Student: A tryptophan sits on a strand in the middle of this site, with the binder's helices laid against it. The target is a nuclear transport factor 2 family protein from the Bacteroidota/Chlorobiota group, and the binder is a 65-residue minibinder.

Target: MKKISTLFVMLFIIQITFAQDIEAEKEAIRKVIQTSYVEGLQNEGNLAKIDQGIHPGFVLLGIGEKDEMWKLPIDKWKEKTEIKLKEGKLPRKEKPISIKFLSIDVTGTAAVAKIEFYVGEKLTYIDYISLYKFDCKWKMVNKIFYKLPA

Starting design: SRLERLAREEYERLKERNGEHADFAPDPIADLIIRKLARENPGENPDSPAEAERIRAAVRRLANA

Structure prediction before any mutation:
């Protein structure tokens, strides 16, 4: 009888510890998306912030015609972002980008964040951002998205 | 030109579906447009080097507008 109660207490403690580890990973993911994607890429054009949390292999994936896709590697996105900086279009002065997290699923070193993406006050996209954990750091590796109707 | 007008129409369709994200990817989007126009307008050679570059330039201008 005492052995059964001890096993139950140990299993309960293991579940609490596992849940706290997952929440810590989710918080790290929220911070990296906020810093590198929202602030760095979208609002500021800050290459150092981008490089902290967006992997060099990152690709934005979009829908083309029929069953086609288009792809935007992060290096090309950074090139266009630098052009917007030189033209004075960044940092954003109007309609800043903000996000809300709808869910984050974490399994080991893989994760997906589902977010709401706002242009100013307008909800414009639902994004799905995939991440890997590289050497204890989460980095974004791709995004798919749905453009909401105007 | 006719091909440039058609390319503009295709770009606007893709921008409606993809939003402003499309403006960051003018070259891969132009490649999609060139392929579509070549399928639909074979006698006009939209994929010739000269016409393809005109279409890419038009898409880049639209993306930067």
């Amino acid at each position: 009888m005492k052995k059964i109660s001890t096993l139950f207490v140990m299993l309960f403690i293991i579940q609490i510890t596992f849940a706290q580890d997952i929440e810590a990973e989710k918080e790290a993911i929220r911070k990296v998306i906020q810093t590198s994607y929202v602030e760095g890429l979208q609002n500021e054009g800050n290459l150092a912030k981008i490089d902290q949390g967006i992997h060099p292999g990152f690709v934005l994936l979009g829908i083309g015609e029929k069953d086609e896709m288009w792809k935007l590697p992060i290096d090309k996105w950074k090139e266009k972002t630098e052009i917007k900086l030189k033209e004075g279009k960044l940092p954003r002065k109007e309609k800043p980008i903000s996000i809300k997290f709808l869910s984050i699923d974490v399994t080991g070193t893989a994760a997906v964040a589902k977010i709401e993406f706002y242009v100013g006050e307008k909800l414009t996209y639902i994004d799905y951002i995939s991440l890997y954990k590289f050497d204890c750091k989460w980095k974004m590796v791709n995004k798919i998205f749905y453009k909401l109707p105007a | 030109s006719r091909l440039e007008r058609l390319a503009r129409e295709e770009y606007e369709r893709l921008k409606e579906r993809n939003g402003e994200h499309a403006d960051f990817a003018p070259d891969p989007i132009a490649d999609l447009i060139i392929r579509k126009l070549a399928r639909e307008n074979p006698g006009e050679n939209p994929d010739s080097p000269a016409e393809a570059e005109r279409i890419r330039a038009a898409v880049r201008r639209l993306a930067n507008a």

How do they meet?

Tutor: That tryptophan is the target's Trp70, touched by the binder's Asn18 from helix 1 and Ala25, Ile29 and Leu32 from helix 2. Nearby, the target offers acidic Glu65 and Glu68 and basic Lys80 and Lys84. Every structure and outcome here is computed, and none has been confirmed by experiment.

Student: The binder's Pro26 rests against the target's Lys80. Should P26E be considered a downgrade from the starting design?

Tutor: No, it is a predicted upgrade. Glu26 keeps that contact and adds a salt bridge to the lysine, a charge pairing that probably explains the gain. The binder's His21 also picks up the target's Trp77. This design becomes the running best.

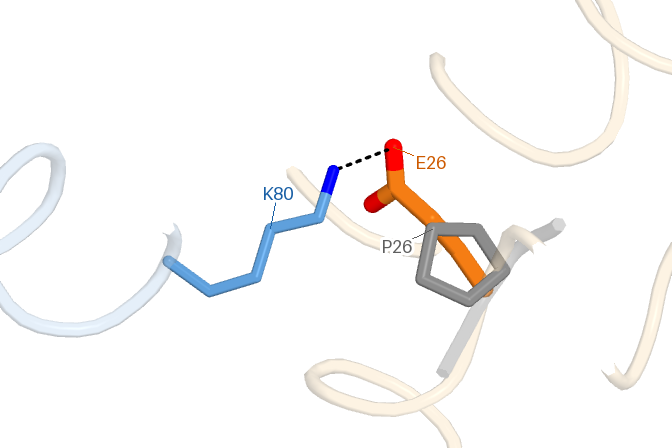
P26E beside the target's Lys80, with the old side chain gray, the new one orange and target residues blue. Each close-up shows one of several predicted models, with close polar atoms joined by dashes; the text counts only contacts that most of the models share.

Student: The binder's Leu32 lies against the target's Glu68, Met69 and Trp70, while its Ala65 has no steady partner. I claim that L32F with A65P is predicted to bind about as well as the running best. True or false?

Tutor: False; predicted binding is far worse. Phe32 meets the target's Gly64, Glu65 and Glu68 but leaves Trp70, and Pro65 only grazes its Lys89. The binder's Arg17 and Asn18 also lose hydrogen bonds. The ring may fit poorly in leucine's place, though the two changes are not separated.

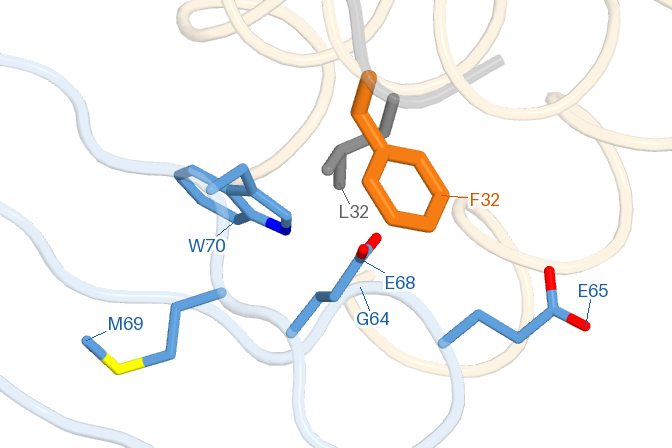
L32F with the target's Gly64, Glu65, Glu68, Met69 and Trp70.

Student: I'm thinking about P28V with K36A. The binder's Pro28 touches the target's Lys71, and its Lys36 the target's Glu65. Worth it?

Tutor: Probably not; binding is predicted to fall. Val28 only brushes the target's Trp70 and Lys71, and Ala36 hardly reaches Glu65. Lost packing at either position may outweigh a new salt bridge from the binder's Asp27 to the target's Lys76.

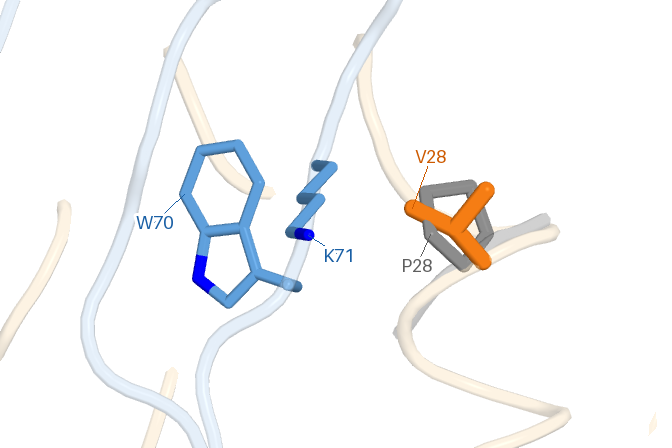
P28V with the target's Trp70 and Lys71.

Student: The binder's Arg17 lies on the target's Ile63 and hydrogen-bonds to its Gly64 backbone, while the binder's Lys36 meets the target's Glu65. Does R17K with K36R undermine what the running best does well?

Tutor: No, it is predicted to keep pace. Lys17 preserves those contacts and adds a salt bridge to the target's Glu65. Arg36 pairs with the target's Glu68 but approaches its Lys66. Both changes conserve charge, which may be why little shifts. Neither is kept.

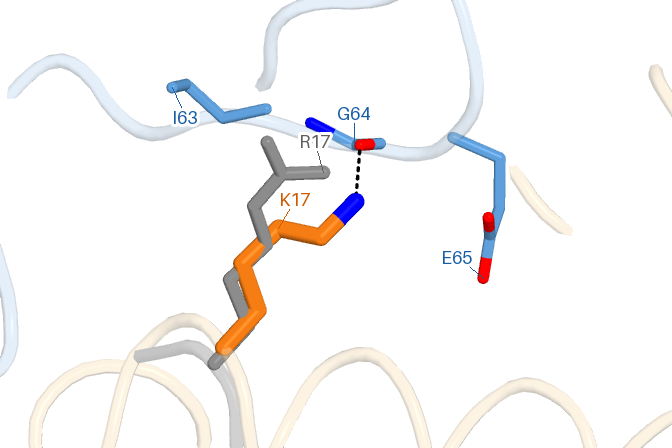
R17K with the target's Ile63, Gly64 and Glu65.

Student: Asn64, in the binder's helix 3, just grazes the target's Lys89. Should N64R count as a downgrade?

Tutor: No, the prediction is essentially a lateral move. Arg64 makes a backbone hydrogen bond to Lys89 but sits near the target's like-charged Lys80. The position seems peripheral, and the running best stands.

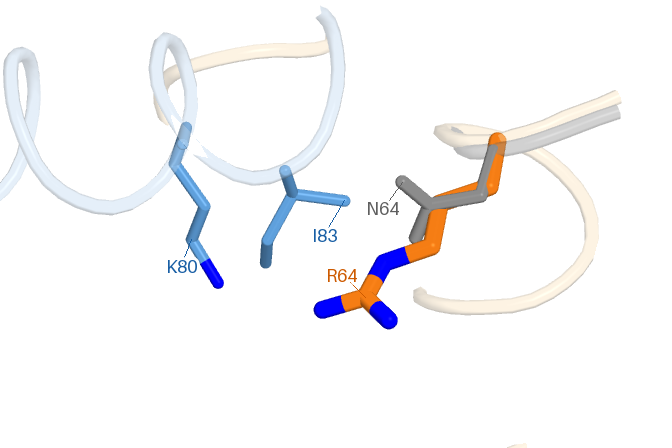
N64R with the target's Lys80 and Ile83.

Student: The binder's Tyr11 and Asp27 make no lasting contact with the target. Claim: Y11F with D27E leaves predicted binding about equal. True or false?

Tutor: False; this design is predicted to bind better. Glu27 forms a salt bridge with the target's Lys80, while Phe11 still has no steady partner, and the binder's Asn18 loses its hydrogen bond to the target's Trp70. Glutamate's longer reach may help, but neither change can be credited alone. Both join the running best.

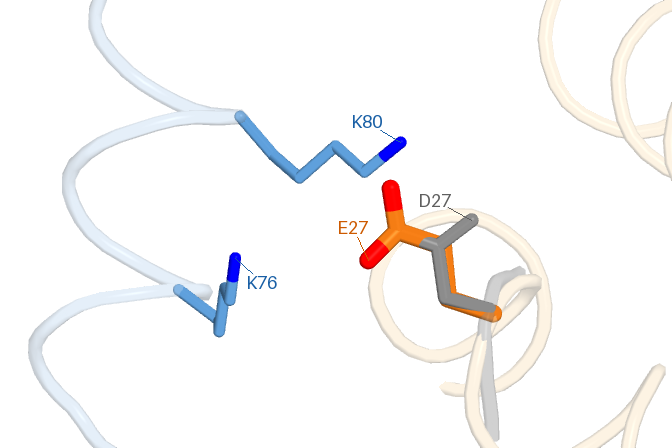
D27E with the target's Lys76 and Lys80.

Student: The binder's Glu10 sits near the target's like-charged Glu65, and its Phe24 covers the target's Trp77, Lys80 and Lys84. Is E10P with F24K worth it?

Tutor: Probably not; weaker binding is expected. Pro10 scarcely touches Glu65. Lys24 keeps Trp77 but brings a positive charge near Lys84, and the binder's His21, Glu27 and Pro28 lose contacts. Repulsion could be responsible, as could a proline disturbing helix 1.

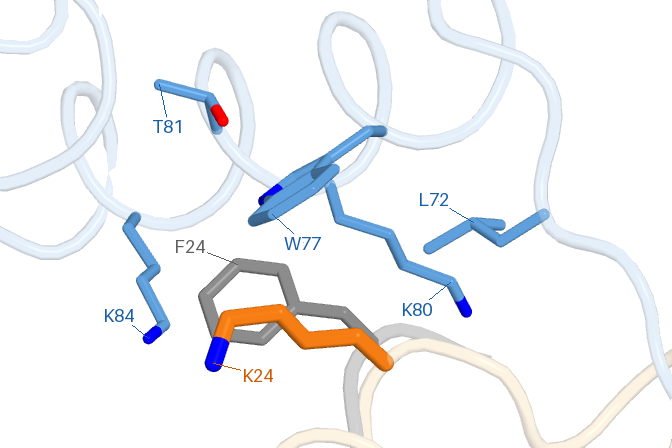
F24K with the target's Trp77, Lys80 and Lys84.

Student: The binder's Leu32 now rests on the target's Glu68 and Trp70. Does L32A undermine the running best?

Tutor: Yes, and by a large predicted margin. Ala32 only skims Glu68 and loses Trp70. A methyl group is probably too short to cover the tryptophan's nonpolar surface.

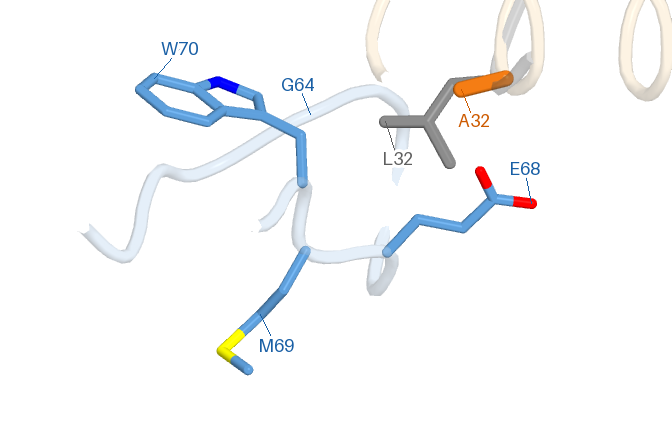
L32A with the target's Gly64, Glu68, Met69 and Trp70.

Student: The binder's Arg13 has only glancing contact with the target's Glu65. Would R13W be a downgrade?

Tutor: No, it is modelled as a sideways step. Trp13 settles against Glu65, while the binder's Arg17 stops packing against the target's Ile63. One contact may simply offset the other, and the change is not kept.

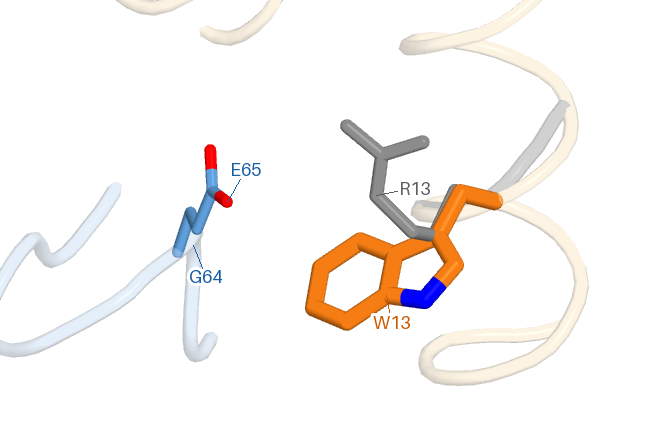
R13W with the target's Gly64 and Glu65.

Student: R17L replaces the binder's arginine that touches the target's Ile63 and hydrogen-bonds to its Gly64. True or false: predicted binding stays about the same?

Tutor: True, the two are predicted to bind about equally. Leu17 keeps Ile63 without the hydrogen bond, and the binder's Asn18 regains its bond to the target's Trp70. The arginine's bond appears dispensable here, but the running best is unchanged.

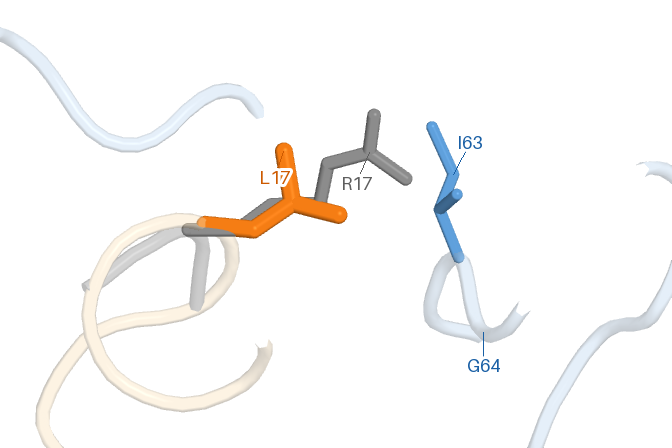
R17L with the target's Ile63 and Gly64.

Student: Gly19, in the loop between the binder's first two helices, lightly touches the target's Tyr125 and Lys147. Is G19V worth making?

Tutor: Probably not; binding is predicted to fall steeply. The binder can no longer be placed reliably on the target, so there are no contacts to interpret. Glycine allows backbone angles that valine disfavors, and this turn may need them.

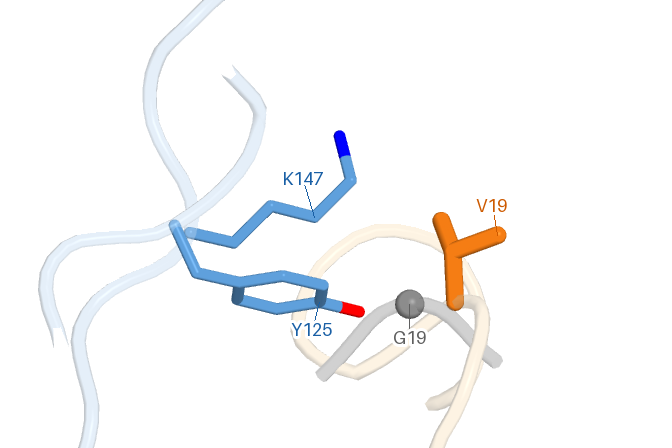
G19V with the target's Tyr125 and Lys147.

Student: Does F24D undermine the running best, where the binder's Phe24 lies across the target's Trp77, Lys80 and Lys84?

Tutor: No, it is predicted to build on it. Asp24 still touches Trp77, now hydrogen-bonds to it, and forms a salt bridge with Lys84. An acid seems to suit this basic patch, consistent with the decline of the design carrying lysine here. The binder's Glu27 loses its bridge to the target's Lys80, yet F24D enters the running best.

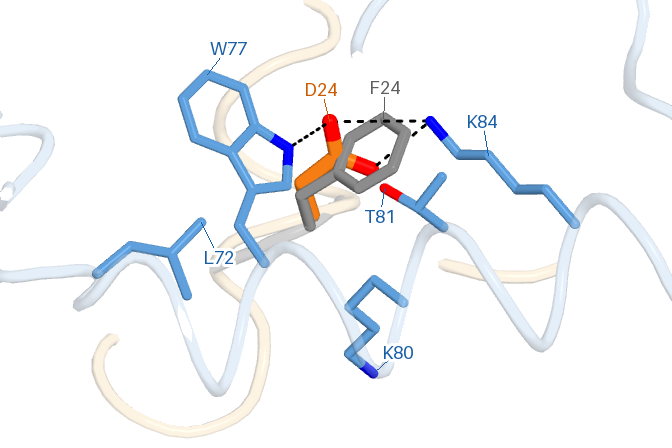
F24D with the target's Trp77, Lys80 and Lys84.

Student: L32K puts a positive charge where the binder's leucine meets the target's Glu68 and Trp70. Should that be considered a downgrade?

Tutor: Yes, a large one in the prediction. Lys32 only brushes the target's Glu65 and Glu68, with no salt bridge, and Trp70 is lost. Nearby acids apparently cannot make up for the missing nonpolar contact.

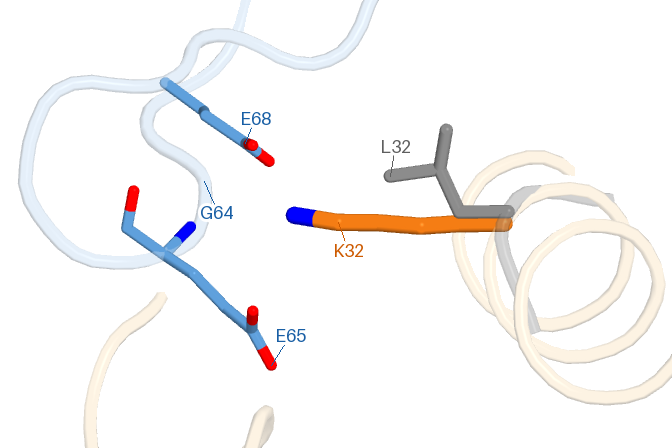
L32K, with the old binder laid onto the new pose, beside the target's Gly64, Glu65 and Glu68.

Student: Glutamine is closer in size to that leucine on the target's Glu68 and Trp70. Claim: L32Q matches the running best in predicted binding. True or false?

Tutor: False; it is predicted to bind far worse. Gln32 merely grazes Trp70, and the binder's Glu26 and Pro28 lose their packing against the target's Lys80 and Lys71. Similar size seems insufficient without leucine's shape and hydrophobic character.

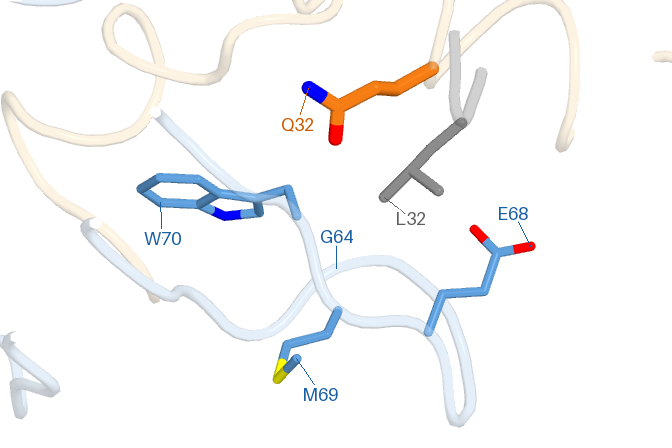
L32Q with the target's Gly64, Glu68, Met69 and Trp70.

Student: How about R17Q with N18W? The binder's Arg17 engages the target's Ile63 and Gly64. The binder's Asn18 nestles against the target's Trp70 and Phe145 and has hydrogen bonds with its Ile63 and Tyr125. Worth it?

Tutor: Probably not; a drop in binding is predicted. Trp18 keeps those bonds and Phe145, but packs against Ile63 instead of Trp70. Gln17 leaves its partners and just skims the target's Lys147. The bulky ring may fit poorly, or losing Ile63 at position 17 may matter, since lysine and leucine both retain it.

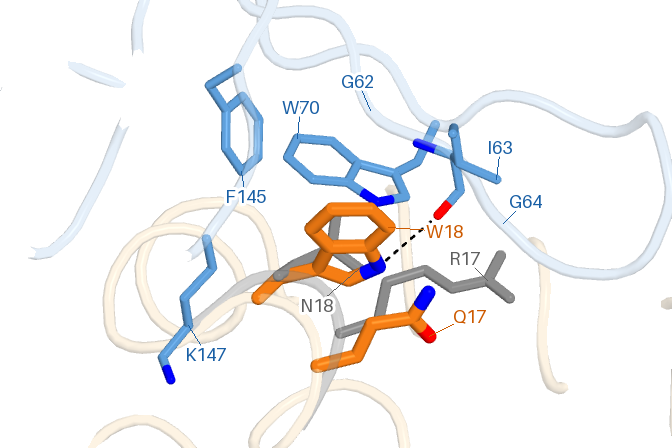
N18W and R17Q with the target's Ile63, Gly64, Trp70, Phe145 and Lys147.

Student: Does N64E undermine anything, given the slight contact between the binder's Asn64 and the target's Lys89?

Tutor: No, it is expected to hold level. Glu64 makes a backbone hydrogen bond to Lys89 and lies near the target's like-charged Glu87. Neither charge makes a clear difference, suggesting this position contributes little. The change is not kept.

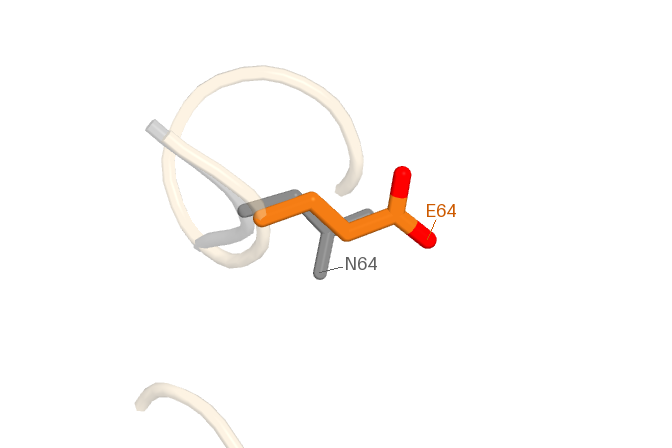
N64E, with no target residue close enough to be drawn.

Student: Which design is best overall?

Tutor: The one carrying Y11F, F24D, P26E and D27E. It is predicted to bind far better than the start, with a confidently modelled interface.

Final design: SRLERLAREEFERLKERNGEHADDAEEPIADLIIRKLARENPGENPDSPAEAERIRAAVRRLANA

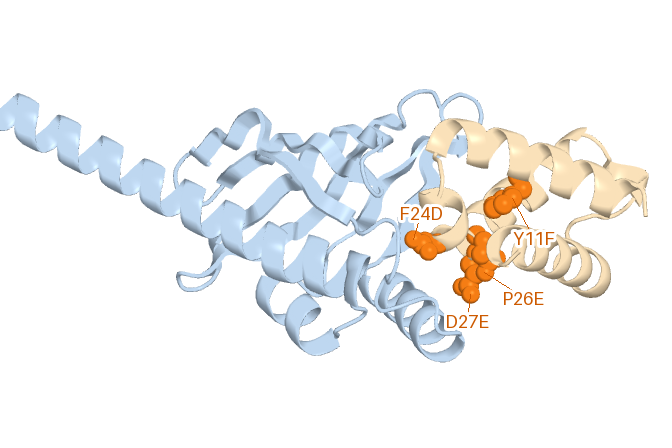
The whole final complex, with the target pale blue, the binder pale orange and side chains that differ from the start as orange spheres.

Student: So what does this target want from a binder?

Tutor: The predictions favor leucine at binder position 32, against the target's Trp70, and glycine in the turn at 19. They favor acids at 24 and 26, facing the target's Trp77, Lys84 and Lys80. The case for the binder's Glu27 is less certain, since it arrives with Phe11 and its salt bridge does not persist.

The best design also retains Asn18, Ala25 and Ile29 around the target's Trp70, and His21 against the target's Tyr125, Lys143 and Phe145, though none of these is varied alone. Binder positions 13 and 64 look tolerant, and 17 accepts lysine or leucine on the target's Ile63.

The predictions argue against small, polar or charged replacements at 32 and valine at 19. Less certainly, because the changes come in pairs, they discourage phenylalanine at 32, lysine at 24, tryptophan at 18, and giving up the packing of the binder's Pro28 and Lys36.